The starting design is an 89-residue minibinder that rests mainly on its second helix, laid along a largely helical stretch of its target, 30S ribosomal protein S3. Its first helix adds a small patch of contact. All structures and binding outcomes described here come from computational prediction, not from measurement.

Target sequence: MDYFIVFVTTVTGLYFHWWLYVRIKRWMDRDLALSLAGQDQARRDYMLERLDEARRQGVKRRDLPRWLERTAADYPAS

Starting binder: LEELIEEIAEAAARLKAIGERNEPKGARIAALPASPLNGSEEWKEARRSSVEDHMEIDETMDEIYVLTVALFIEIILQILEQQQHHHHQ

This is the structural model for those sequences.
Amino acid sequence: MDYFIVFVTTVTGLYFHWWLYVRIKRWMDRDLALSLAGQDQARRDYMLERLDEARRQGVKRRDLPRWLERTAADYPAS
Amino acid sequence: LEELIEEIAEAAARLKAIGERNEPKGARIAALPASPLNGSEEWKEARRSSVEDHMEIDETMDEIYVLTVALFIEIILQILEQQQHHHHQ
Repeated sequence: MDYFIVFVTTVTGLYFHWWLYVRIKRWMDRDLALSLAGQDQARRDYMLERLDEARRQGVKRRDLPRWLERTAADYPAS
Repeated sequence: LEELIEEIAEAAARLKAIGERNEPKGARIAALPASPLNGSEEWKEARRSSVEDHMEIDETMDEIYVLTVALFIEIILQILEQQQHHHHQ
């Protein structure tokens, strides 16, 4: 019976660590997009929309900072 | 076990240092004019530097995640060994 308790505890702990990791990564991505926009509300809304677009396109998190930087550079031209 | 704890503490210290370094950069970006015509080199540099810090934070968080999982597993194994000791005695 002790091994069952250890197994359940281990699985629950690993799931919780993964859940926290995913949540923190999502927060970091949003913070990056907003930090690139500065204080302009229209620019902030644009950057958040572009973040959602990147997620729909399946842009990998590794490539996401560069993708967002390019998008931020393009905003004033339009 | 102590080695893992030390490695986690070192990674956390690096993350803290990066955050302290990046906090003034966010204040500088917020203080810059938000004009549509503002394409100054200062604005571009602040943006680039912040992206580099974010990438470093992401790598450090990955390292911390792997270390904390390893620490969790180690603790579970030690508890299992202790339970086997009690049952044997």

Near the middle of the interface, binder D58 and D62 form salt bridges with target K25. To one side, binder V51 lies against target L36 and P65; to the other, binder Y65 meets target H17 and Y21.

What does T68→Y do in the binder's second helix? It ranks worse than the start, which remains the running best. Threonine only grazes target H17. The much larger tyrosine may not fit there, but the variant has no reliable predicted pose to test that idea against.

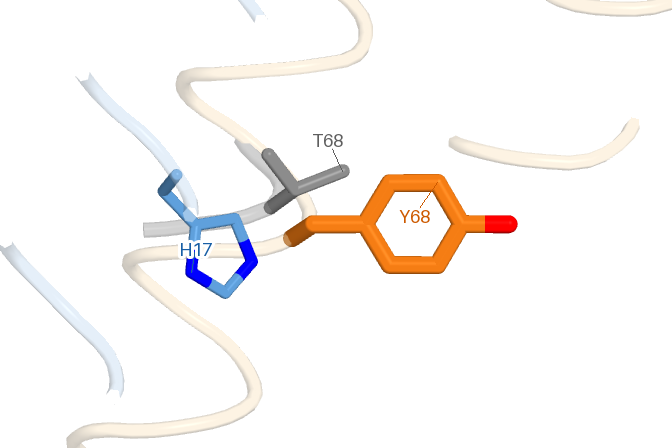
T68→Y near target H17, overlaid on the earlier pose, with the old side chain gray, the new one orange and target residues blue. Only one of the repeated predictions is pictured each time, with dashes for its possible hydrogen bonds; a bond that most other predictions lack is treated as absent in the text.

How does Q83→G fare, near the end of the same helix? It ranks about the same and is not kept. Glutamine lies against target D2, while glycine makes no lasting contact, which suggests that this peripheral interaction matters little.

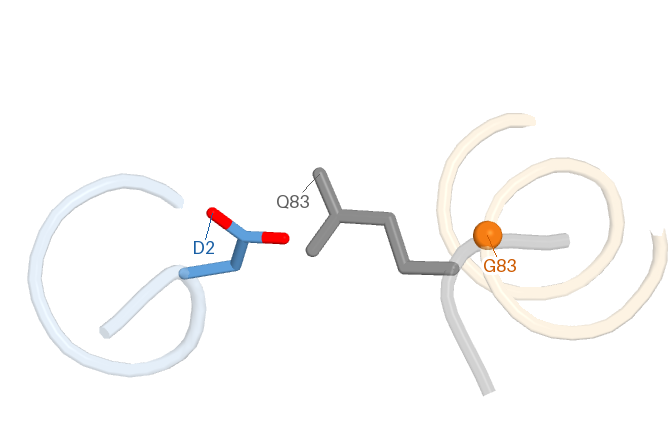
Q83→G beside target D2.

What about F72→E, trading a ring for an acid in the second helix? The variant ranks better and becomes the running best. Phenylalanine covers target T10, G13, L14 and H17. Glutamate concentrates on H17, lying against it and forming a hydrogen bond, and binder T68 now bonds to H17 too. Polar partners for this histidine seem to outweigh the lost hydrophobic contact.

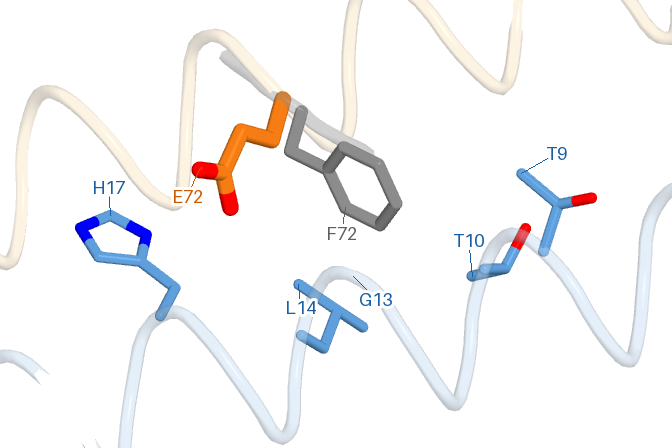
F72→E with target T10, G13, L14 and H17.

Does removing a hydroxyl from the second helix with Y65→F matter? The design ranks worse, so tyrosine stays. Either ring sits against target H17, W18 and Y21, and binder T68 even gains packing against H17. The contacts do not explain the drop.

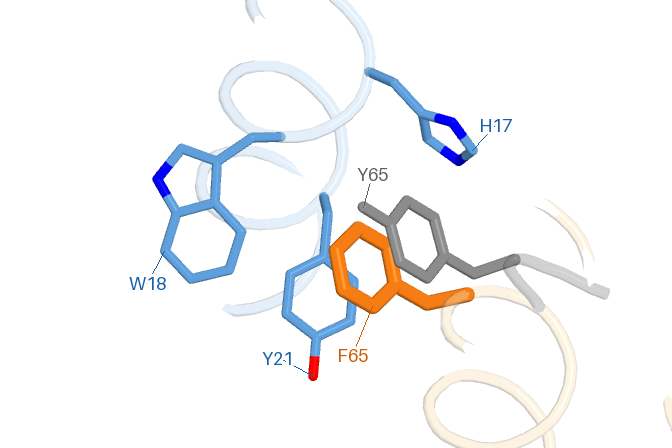
Y65→F among target H17, W18 and Y21.

What follows from N38→E, in the loop between the binder's helices? The ranking is essentially unchanged, and asparagine is retained. Its hydrogen bond to the backbone of target A73 disappears, and glutamate finds no regular partner, so that bond appears dispensable.

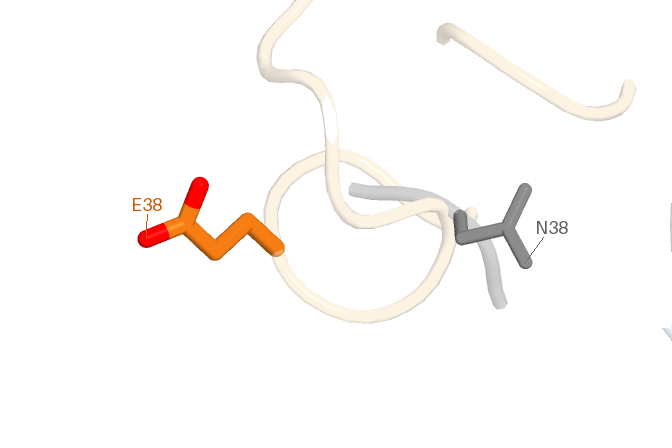
N38→E with the old binder overlaid on the new pose and no target residue near enough to draw.

Back in the second helix, how does E72→Q compare? It ranks worse, and E72 stays. The neutral amide bonds to the backbone of target T10 and touches G13 and L14, giving up glutamate's bond to H17. Binder I29 also loses contact with target L36. A carboxylate is probably the better partner for the histidine.

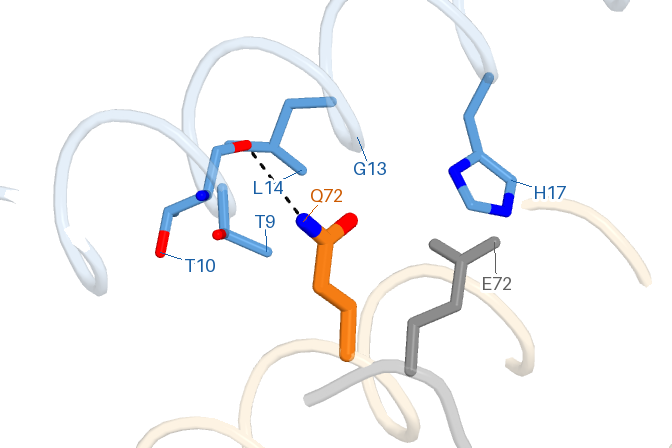
E72→Q with target T10, G13, L14 and H17.

What happens when A30→I enlarges a side chain in the first helix? This variant ranks worse and is set aside. Alanine brushes target loop residues G38 and Q39, while isoleucine settles against Q39. Binder T68 gains packing with target H17, but binder I29 loses target L36. The added bulk may shift its neighbor off a useful hydrophobic contact.

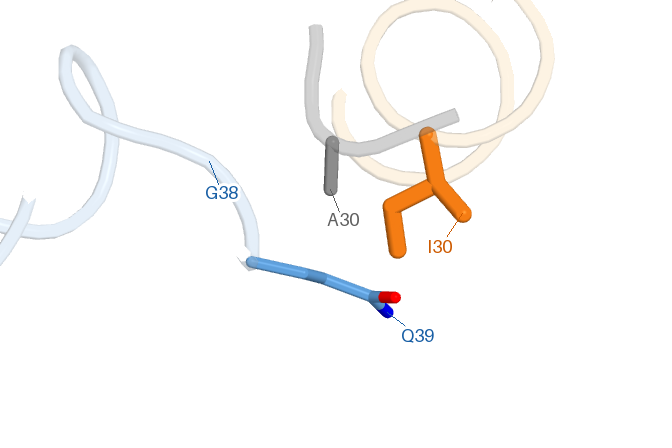
A30→I beside target G38 and Q39.

Where does R48→Y, in the second helix, leave the design? It ranks worse, so arginine remains. The flexible arginine lightly touches target R66 and E69, a charged patch that may suit an aromatic ring poorly. The variant's pose is too uncertain to confirm this.

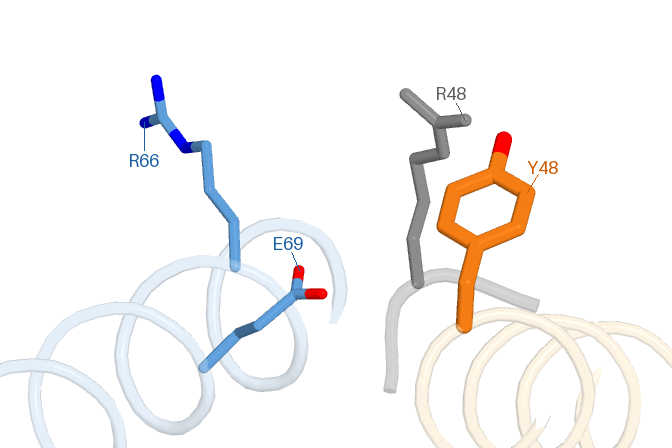
R48→Y near target R66 and E69.

And R47→L, one position earlier? This mutation ranks better and is carried forward. Arginine lies against target L36 and A73; leucine keeps both and adds A72. Binder W43 also gains contact with target A73, and binder R48 with target E69. A patch of leucine and alanines plausibly prefers a compact nonpolar side chain to a long charged one.

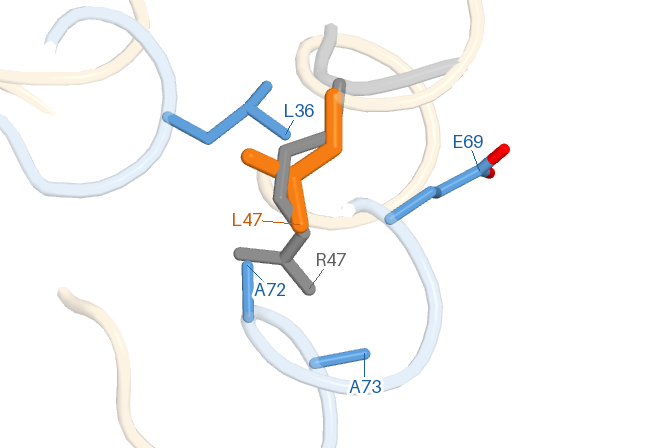
R47→L with target L36, E69, A72 and A73.

What is the effect of G26→K in the first helix? The design ranks better, and K26 joins the running best. Glycine has no consistent contact, whereas lysine reaches across to form a salt bridge with target D31 and rest against S35. That charge pair likely helps, and replacing glycine may also steady the helix.

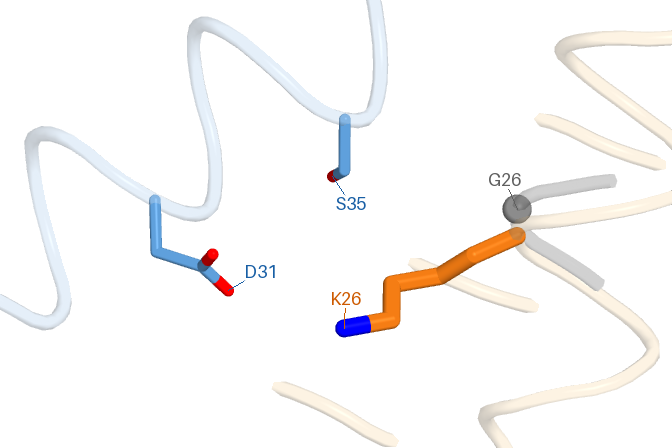
G26→K with target D31 and S35.

How does the design respond to a shorter acid in the second helix, E72→D? It ranks worse, leaving glutamate in place. Aspartate still touches target L14 and bonds to H17, but no longer packs against the histidine. Binder T68 trades its hydrogen bond to H17 for simple packing. Farther away, binder R48 loses packing with target E69, while binder M61 gains target I24. Charge alone seems insufficient here, and glutamate's reach probably matters too.

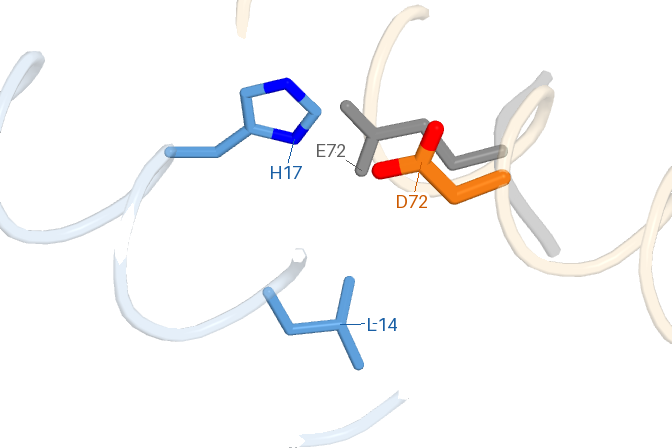
E72→D beside target L14 and H17.

What comes of V69→Q, a turn earlier in that helix? The variant ranks worse and is dropped. Valine skims target H17, and glutamine only skims L14 and H17, while the bond from binder T68 to H17 is lost. The longer side chain may disturb that arrangement without supplying a bond of its own.

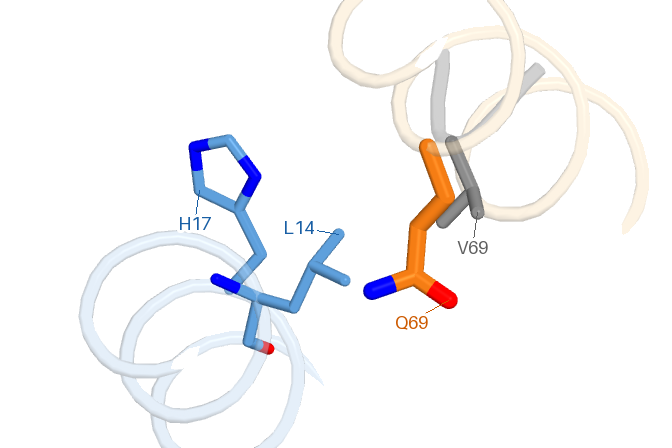
V69→Q near target L14 and H17.

What does D58→S change, midway along the second helix? It ranks about level with the running best, which keeps D58. Aspartate forms salt bridges with target K25 and R61, makes a backbone hydrogen bond with K25, and lies against K25 and M28. Serine offers only a hydrogen bond to K25. The lost bridges apparently count for little, perhaps because binder D62 also pairs with that lysine.

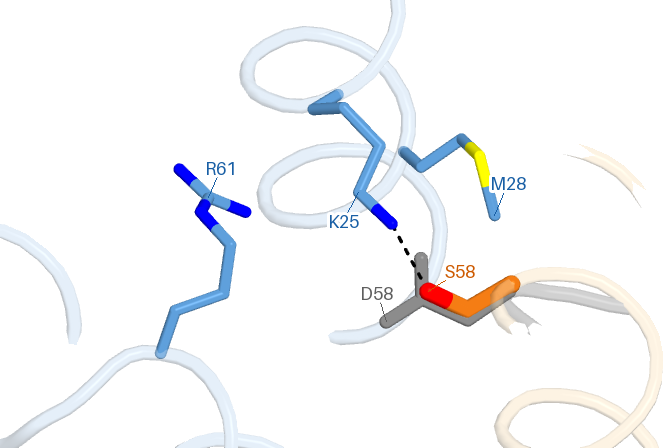
D58→S with target K25, M28 and R61.

How does P33→E play out in the first helix? It ranks better and is adopted. Proline has no stable contact, but glutamate lies along target R43 and forms a salt bridge with it. Binder N38 gains a hydrogen bond to the same arginine, and binder W43 reaches target A72. Engaging R43 is a likely cause, though removing proline could also help the local backbone.

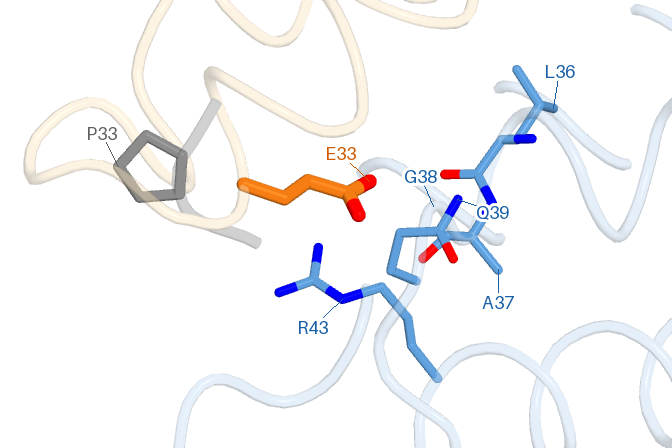
P33→E with target R43 and the stretch from L36 to Q39.

Does E52→D, in the second helix, shift the ranking? It stays much the same, and E52 is retained. Both acids form a salt bridge with target R66, whose long, flexible side chain can presumably accommodate either length.

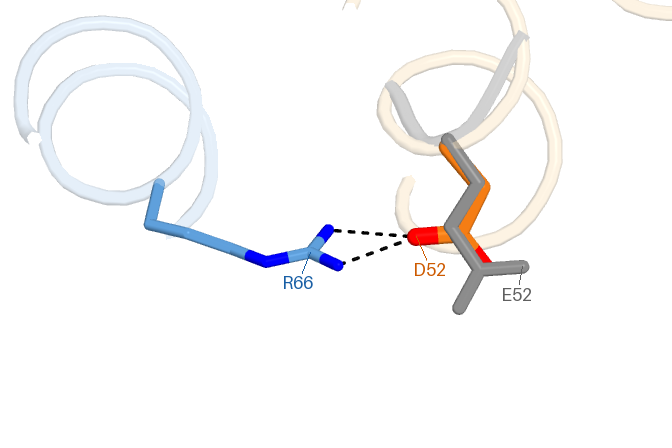
E52→D beside target R66.

What results from D62→F, which puts a ring in the middle of that helix? The variant ranks far worse, and D62 stays. Aspartate hydrogen-bonds to target Y21 and pairs with K25; phenylalanine does neither and scarcely reaches Y21. Binder D58 also loses its backbone bond with target K25 and its contact with M28, and binder W43 loses target A72. New packing of binder I57 against target M28, and binder T68 against target H17, does not compensate. D62 appears to anchor this central polar cluster.

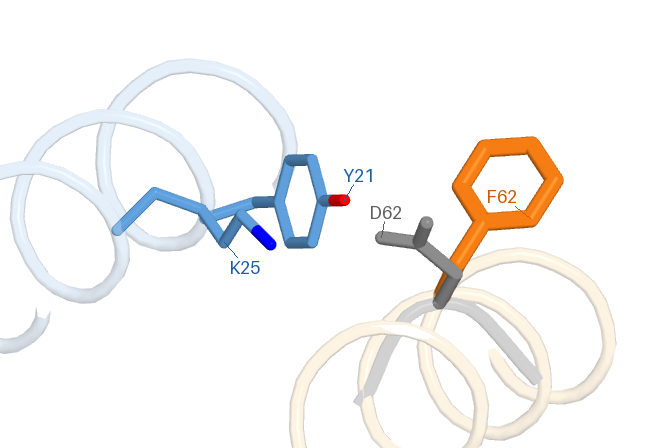
D62→F with target Y21 and K25.

The best design overall carries G26→K/P33→E/R47→L/F72→E. It ranks far better than the start, and its interface is predicted with confidence.

Final binder: LEELIEEIAEAAARLKAIGERNEPKKARIAALEASPLNGSEEWKEALRSSVEDHMEIDETMDEIYVLTVALEIEIILQILEQQQHHHHQ

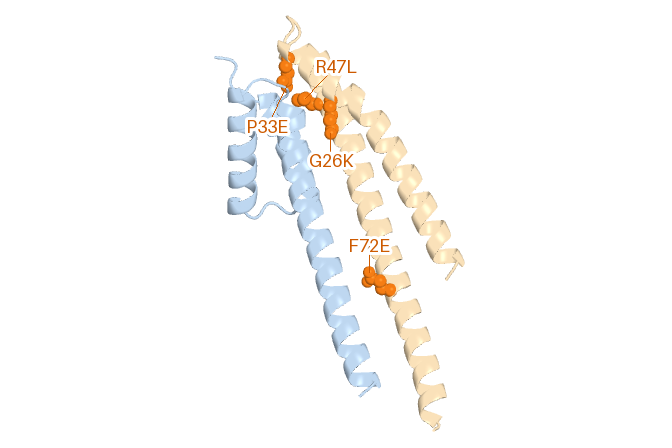
The final complex, with the target pale blue, the binder pale orange and the side chains of G26→K/P33→E/R47→L/F72→E as orange spheres.

Against this target, the predictions favor a long helix that matches each patch it crosses. At the center, they favor aspartate at binder position 62 for target Y21 and K25, with tyrosine rather than phenylalanine at 65. Target H17 is best served by glutamate at binder position 72, supported by threonine at 68 and with valine left at 69. The nonpolar patch of target L36, A72 and A73 suits leucine at binder position 47, flanked by W43 and V51. The first helix contributes complementary charges: lysine at 26 for target D31 and glutamate at 33 for target R43.

Binder positions 38, 52, 58 and 83 tolerate the mutations tried, although 38 is tested only before it bonds to target R43. The predictions disfavor isoleucine at 30, tyrosine at 48 or 68, glutamine at 69, and a shorter or neutral side chain at 72. Above all, they argue against replacing the acid at 62 with a hydrophobic ring.